# Designing a minibinder against a PemK-like protein

A surface that mixes charged and hydrophobic side chains poses a double problem. A binder must cover the greasy patches, and it must also repay every polar group it strips of water with a hydrogen bond or salt bridge. Our target, a PemK-like protein from Candidatus Wolfebacteria, presents such a site, with lysines, arginines and glutamates lying among isoleucines and aromatic rings. All structures and binding outcomes here are computed, and none is measured in the laboratory.

Target sequence: MSESAGTNTLGHLTKGNVIFWSGFEFYETGEKKDSLFLILTDVQNNCVLAIRATTKTEYFEKPSKIVKEFLLIQKGEEVVLPRKCVIDLNRIRELSVKKLKESWGKEIKKAGSVSDKTIHAIDKLVNSSKTIRRDWMRWILNSA

Starting binder: MDVEEELKDLNLEEIAELGVVYMFNNEELFKQWLEYLLKNGLAEEAAEKFKEQAKLQTDDSEKQIQAKVDKFKEVLEEVKQ

This is the structural model for those sequences.
Amino acid sequence: MSESAGTNTLGHLTKGNVIFWSGFEFYETGEKKDSLFLILTDVQNNCVLAIRATTKTEYFEKPSKIVKEFLLIQKGEEVVLPRKCVIDLNRIRELSVKKLKESWGKEIKKAGSVSDKTIHAIDKLVNSSKTIRRDWMRWILNSA
Amino acid sequence: MDVEEELKDLNLEEIAELGVVYMFNNEELFKQWLEYLLKNGLAEEAAEKFKEQAKLQTDDSEKQIQAKVDKFKEVLEEVKQ
């Protein structure tokens, strides 16, 4: 028996892939924003880890001895990320695969993938972090 | 990791900056950060600077920031127990 259409769709939920989520809702407030999520992991326990790319970059462009776990991506560095943005490793989120399946092809689609260079830079930052949860670090670093 | 050792040489602005990192990344570290604030009588002073730092470090809306501040106060009361 072949895989269901939903399972095949979620073959796009792998490390380095970027998804677009139209009207992503922040459950604390009900606010919605169209969002790009960089997927950091393979699927485990019906979840992936991801980071919403932000174009509010000003804080990250200044030296800080405290906040170091981020990647500033310049315009043109990644085709899938068309504007200057930050991947903030202090804002990792769990995304439910069930929720992604329910909205796939509607509010959610694959936007593309980041380069291997960006993936390696992220792995390096994750590996040196003192603040990221250890179970999340292992999950990210063990994902292909 | 020893949160007290990370914080002892930081000024209040830097303490607040790191508190935001802990809140989003690691609840266990965040609770230890709050315990440090209580132990040193810094909780009230740190709350406003935490709010300012959360605004700087994130693209969260004012409502999202206030929800995080309200959570801060809730966990602070839990830690006092």

The binder is a helical protein of 81 residues. It meets the target mainly through helix 2 and the stretch from the end of helix 4 into helix 5. Each design is built on the best design so far and compared with it.

## Glu6→Asp, Leu10→Ile and Leu56→Ile

Relative to the starting binder, this design probably binds about the same. Asp6 turns a passing contact with target Lys130 into a salt bridge, while Ile10 only brushes target Ile66, against which the leucine rests. Ile56 keeps the contact with target Tyr59. Small gains and losses may cancel, and the starting binder stays.

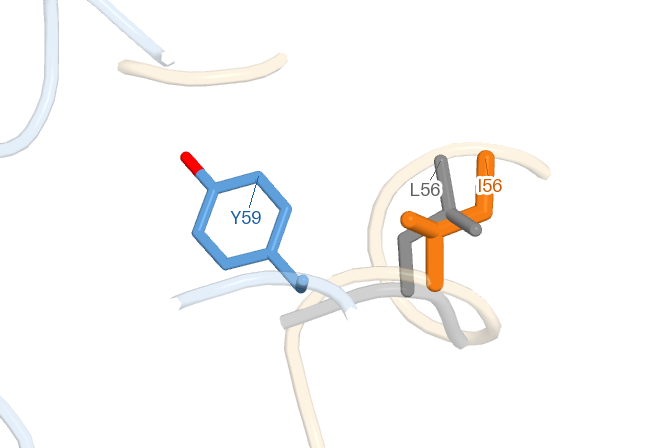
Leu56→Ile beside target Tyr59, with the old side chain in gray, the new one in orange and the target in blue. In every panel, a dashed line is a polar contact in that particular model; the discussion ignores those that don't recur across predictions.

## Phe24→Trp and Thr58→Tyr

These swaps render the binder less potent in the prediction, and are dropped. Phe24 lies against target Arg91; the larger tryptophan also reaches target Asn90 and Arg93 and hydrogen-bonds to the backbone of target Ile92. Tyr58 preserves the threonine's contacts, while binder Asn25 loses touch with target Ile132. The extra bulk may disturb neighbors, and a wider reach need not mean a better fit.

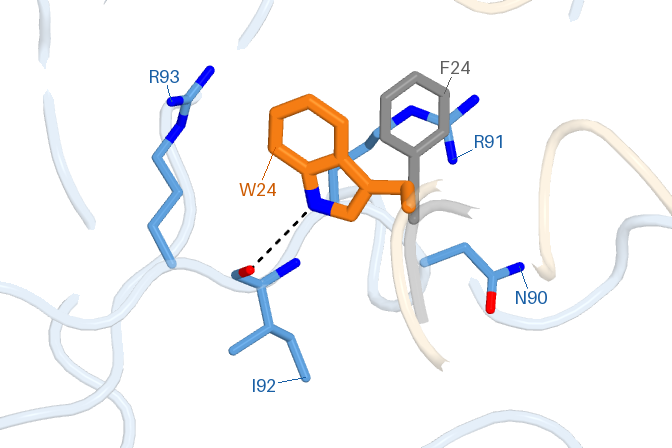
Phe24→Trp with target Asn90, Arg91, Ile92 and Arg93.

## Ser61→Lys

With Ser61→Lys in place, predicted binding falls. The serine's hydrogen bond to target Glu31 becomes a salt bridge, but nearby binder Asp59 loses its backbone hydrogen bond to target Lys33. A plausible reading is that this loop needs a small residue to sit properly. Serine stays.

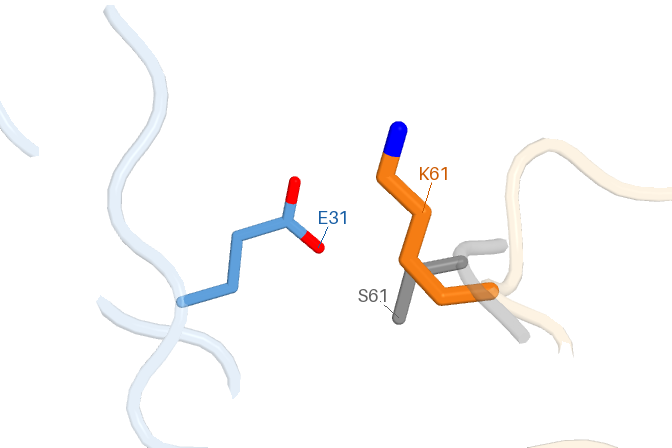
Ser61→Lys beside target Glu31.

## Leu18→Val and Gln57→Glu

This pair is expected to lower affinity sharply, and is discarded. Leu18 leans on target Ile66, which the shorter valine hardly reaches. Glu57 stays against target Tyr59 and adds a hydrogen bond to it. Thinner hydrophobic packing could be responsible, as could the cost of partly burying a new charge.

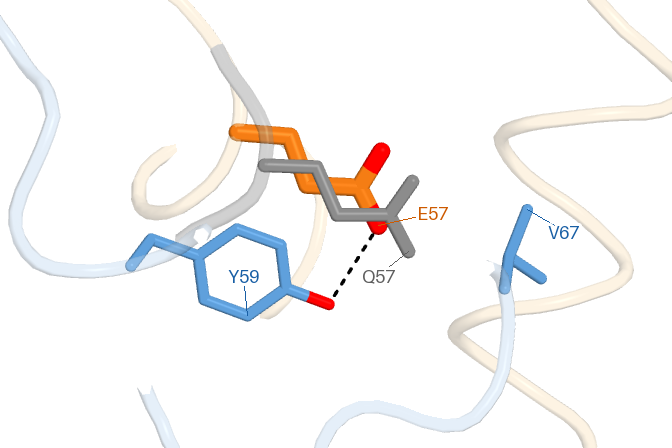
Gln57→Glu with target Tyr59 and Val67.

## Glu17→Arg, Asn26→Ser and Lys63→Arg

Together these swaps are strongly unfavorable for predicted binding, and none is kept. The binder can no longer be placed reliably, so only the old contacts can guide us. Glu17 hydrogen-bonds to target Tyr59 and Ser64, whereas binder Asn26 and Lys63 merely skim the surface. Replacing that hydrogen-bond acceptor with a long cation is the likeliest cause, though it is not tested alone.

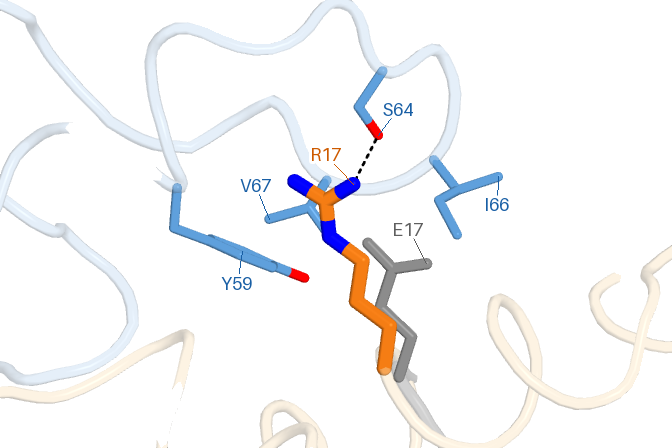
Glu17→Arg with target Tyr59, Ser64, Ile66 and Val67.

## Lys63→Ala

Relative to the best design so far, Lys63→Ala probably binds much the same. The lysine grazes target Thr29 and Glu31, and alanine keeps only a faint contact with the threonine. A charge so loosely engaged apparently contributes little. With no clear gain, lysine remains.

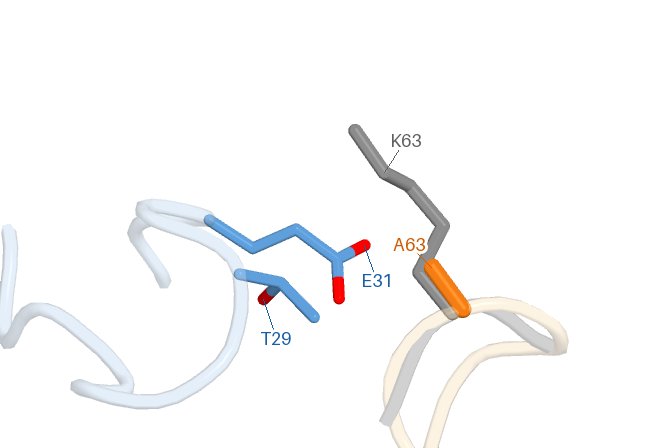
Lys63→Ala near target Thr29 and Glu31.

## Trp33→Tyr

Trp33→Tyr makes the binder more potent in the prediction, and this becomes the best design so far. Neither ring, on helix 3, makes lasting contact with the target, so the contacts do not explain the gain. The smaller ring might let the binder's own helices settle differently.

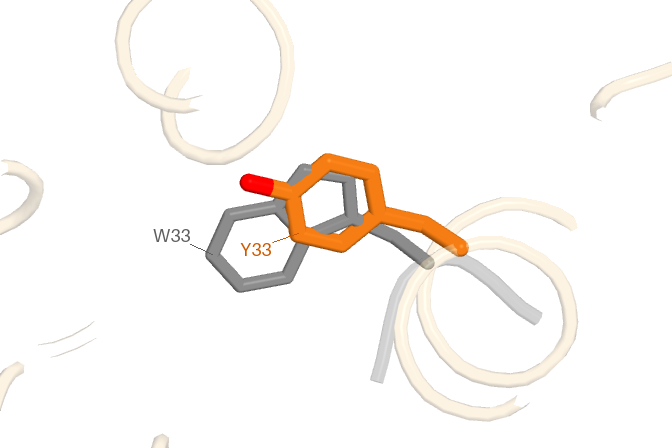
Trp33→Tyr, with no target residue close enough to draw.

## Leu18→Phe and Leu29→Glu

With these swaps in place, computed binding falls, and both leucines stay. Phe18 still covers target Ile66, but Glu29 gives up the leucine's light contact with target Lys130 and Thr131. Binder Asn25 loses its hydrogen bond to that threonine, and binder Glu6 its salt bridge to that lysine. Either swap may have shifted this edge of the interface.

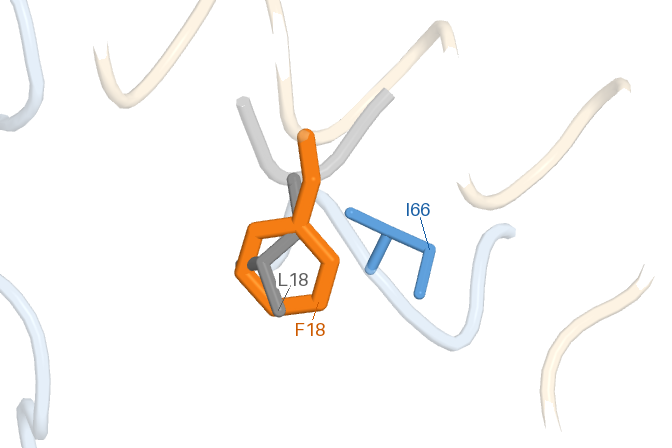
Leu18→Phe beside target Ile66.

## Glu17→Asp, Asn25→Pro and Ser61→Leu

These swaps are expected to lower affinity greatly, and are set aside. The shorter Asp17 still bonds to target Tyr59 but misses target Ser64, Ile66 and Val67. Pro25 loses the asparagine's hydrogen bonds to target Asn90 and Thr131, and proline also tends to distort a helix. Leu61 touches target Glu31 without bonding to it. Each swap removes a polar interaction, so the blame may be shared.

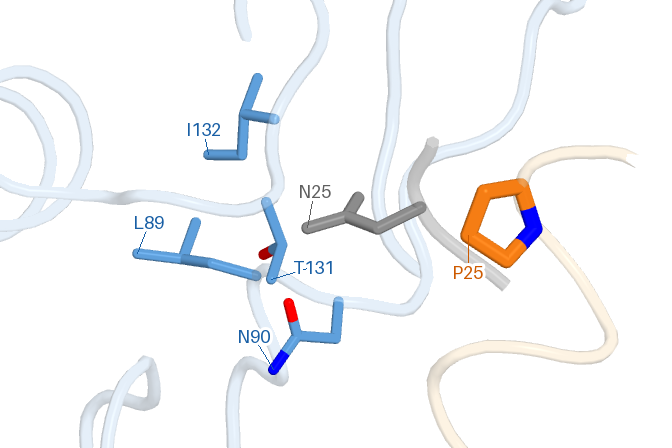
Asn25→Pro with target Leu89, Asn90, Thr131 and Ile132.

## Gln64→Lys

Gln64→Lys is unfavorable for modelled binding. Both side chains lie against target Phe26 and Thr29, but lysine brings a positive charge close to target Arg91 and Arg93. Repulsion is the natural inference, since the packing partners are unchanged. Glutamine stays.

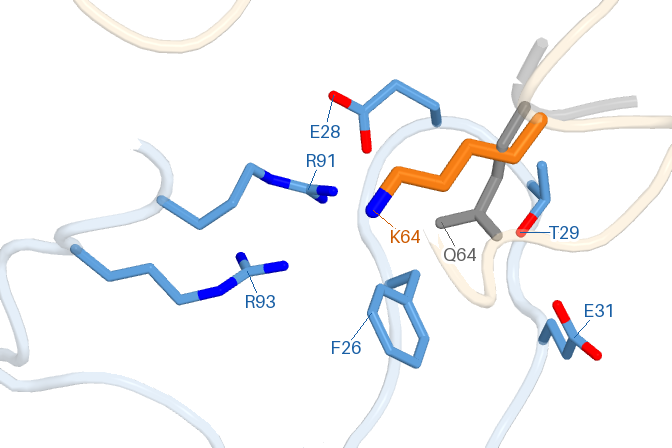
Gln64→Lys among target Phe26, Glu28, Thr29, Glu31, Arg91 and Arg93.

## Glu35→Lys

Relative to the best design so far, Glu35→Lys probably binds about equally well, and is not carried forward. Neither side chain on helix 3 engages the target. Even a charge reversal seems to matter little at this distance from the interface.

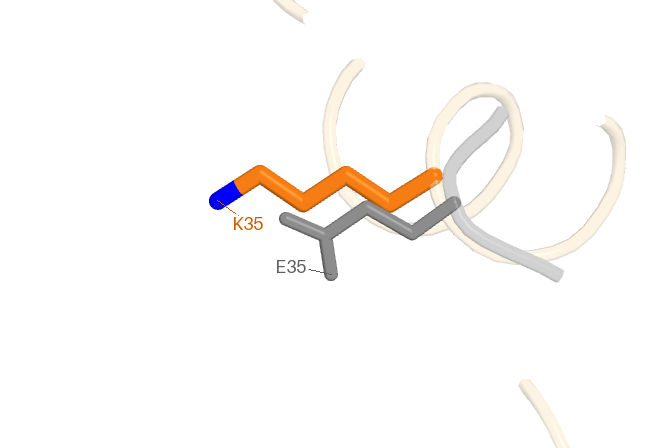
Glu35→Lys, with no target residue near enough to show.

## Tyr22→Val and Asp59→Ser

This pair leaves the binder less potent in the prediction, and is dropped. Val22 scarcely reaches target Thr131, on which the tyrosine rests. Asp59 forms salt bridges with target Lys33 and Arg52 and a hydrogen bond with target Thr54. Serine hydrogen-bonds to the arginine but loses the salt bridges and the threonine bond. Removing an acid from this basic patch is the likelier cost.

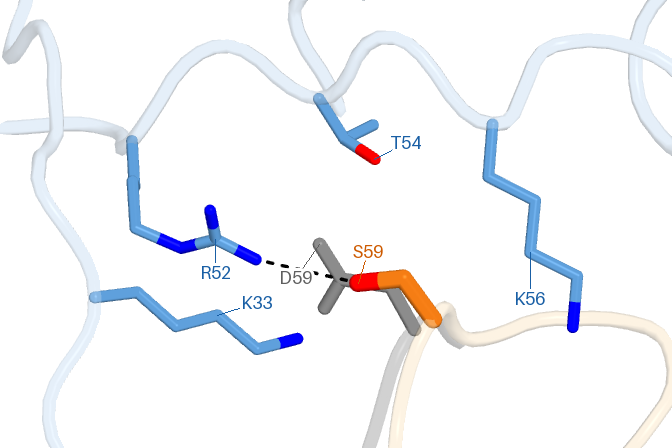
Asp59→Ser with target Lys33, Arg52, Thr54 and Lys56.

## Val21→Tyr and Gln57→Tyr

These tyrosines are expected to cut affinity severely, and neither is kept. The prediction yields no trustworthy arrangement of the complex. Val21 normally fits against target Asn90 and Thr131, and Gln57 against target Tyr59. Both sites are already occupied, so a large ring at either may prevent the surfaces from meeting.

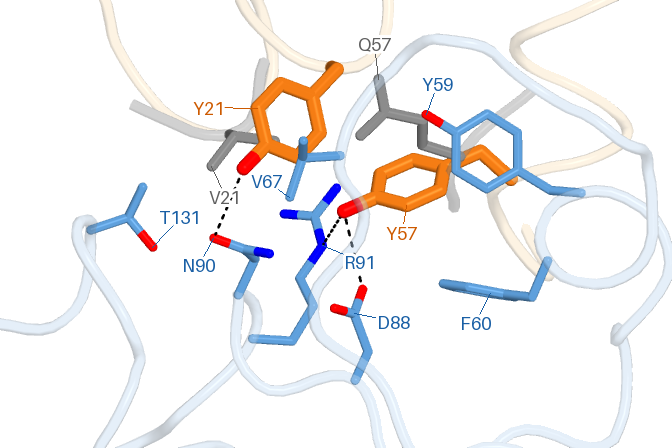
Val21→Tyr and Gln57→Tyr, with target residues including Tyr59, Asn90 and Thr131.

## Tyr22→Ile and Lys68→Glu

This pair is favorable for predicted binding and gives the new best design so far. Binder Lys68 is by now only loosely in touch with target Glu28, whereas glutamate forms a salt bridge with target Arg91. Ile22, like valine earlier, makes only slight contact with target Thr131. The new charge pair is the more obvious explanation, although the swaps are not separated.

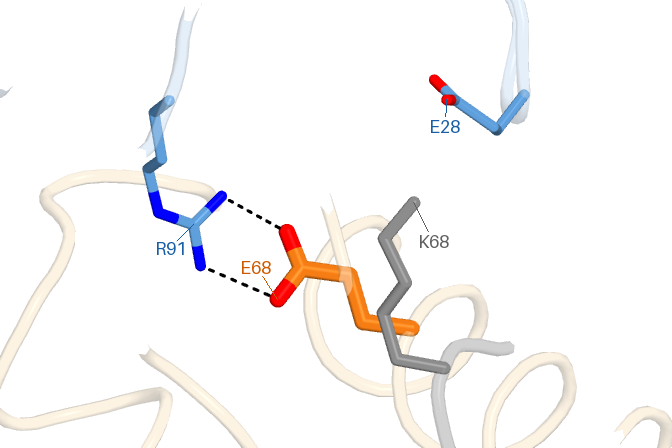
Lys68→Glu with target Glu28 and Arg91.

## Leu10→Trp and Gln64→His

Relative to the best design so far, this pair probably binds far worse, and is discarded. Trp10 meets target Lys65 and Ile66, just as leucine does. His64 stays against target Phe26 but lacks the hydrogen bond that glutamine now makes to target Glu28, and binder Met1 leaves target Lys130. These modest changes do not fully explain so large a drop.

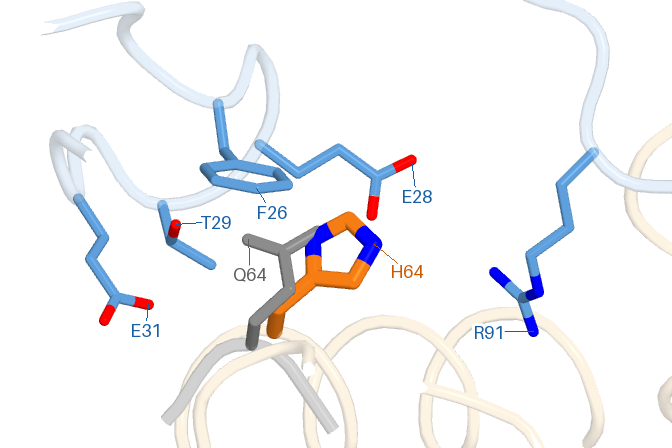
Gln64→His among target Phe26, Glu28, Thr29, Glu31 and Arg91.

## Phe24→Arg

Phe24→Arg renders the binder much less potent in the prediction, so phenylalanine stays. An aromatic ring can lie comfortably against target Arg91, but the new arginine places one positive charge beside another. Contacts also rearrange along helix 2. As at binder position 64, repulsion from this arginine probably drives the loss.

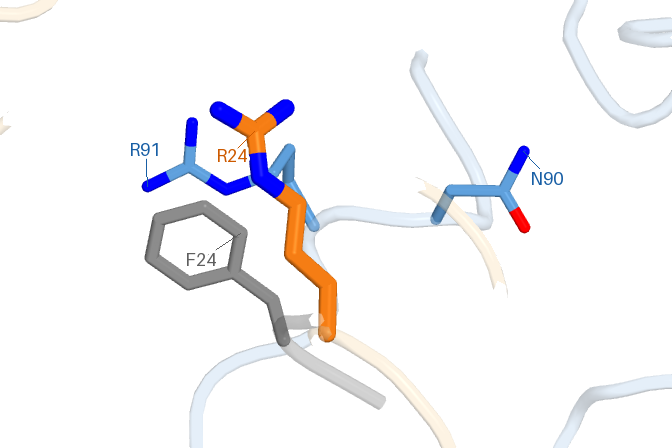
Phe24→Arg beside target Asn90 and Arg91.

## Val21→Ile, Met23→Ser and Ala47→Leu

With these swaps in place, predicted binding rises, and all are carried forward. Ile21 keeps the valine's contact with target Asn90 but not that with target Ile66. Binder positions 23 and 47 have no steady target contact before or after. Elsewhere, binder Asn25 gains a hydrogen bond to the backbone of target Arg91 and binder Glu6 regains its salt bridge with target Lys130, while some other hydrogen bonds disappear. The binder may be seated slightly differently, but no single swap can be credited.

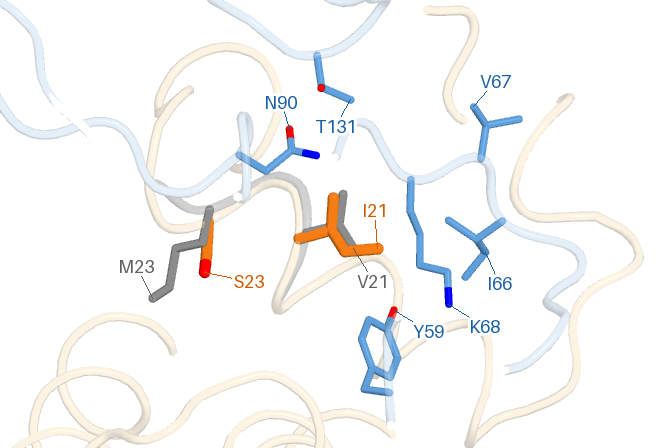
Val21→Ile and Met23→Ser, with target residues including Ile66, Asn90 and Thr131.

## The final design

The best design overall carries Val21→Ile, Tyr22→Ile, Met23→Ser, Trp33→Tyr, Ala47→Leu and Lys68→Glu. It is predicted to bind far better than the starting binder, with a confidently modelled interface.

Final binder: MDVEEELKDLNLEEIAELGVIISFNNEELFKQYLEYLLKNGLAEEALEKFKEQAKLQTDDSEKQIQAEVDKFKEVLEEVKQ

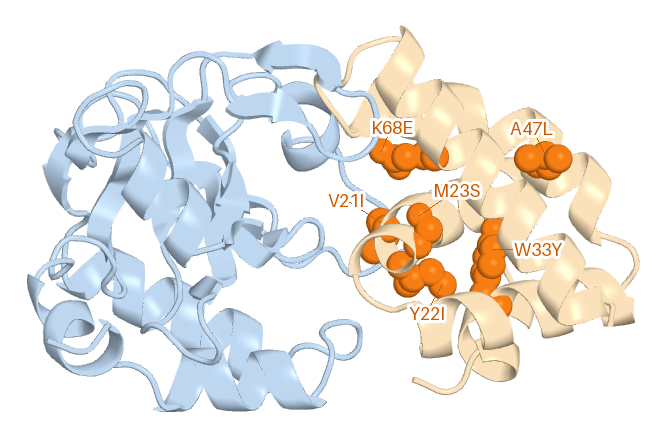
The final complex, with the target pale blue, the binder pale orange and the changed side chains as orange spheres.

## What this target wants from a binder

The predictions favor acids facing the target's basic patches: binder Asp59 against target Lys33 and Arg52, binder Asp60 against target Arg52 and Arg91, and binder Glu68 against target Arg91. They disfavor positive charge at binder positions 24 and 64, where phenylalanine and glutamine do better.

On helix 2, the favored pattern is a glutamate at 17 long enough to reach target Tyr59 and Ser64, leucine at 18 against target Ile66, a branched aliphatic residue at 21 against target Asn90, and asparagine at 25 bonding to the target backbone. Much of this rests on combined swaps and is less certain. In the loop, a small hydrogen-bond donor at binder position 61 suits target Glu31.

Every design that introduces a large aromatic ring at the interface is predicted to bind worse, so such swaps call for caution. Binder positions 35 and 63 appear tolerant, while position 33 shows that a residue without steady target contact can still improve predicted binding.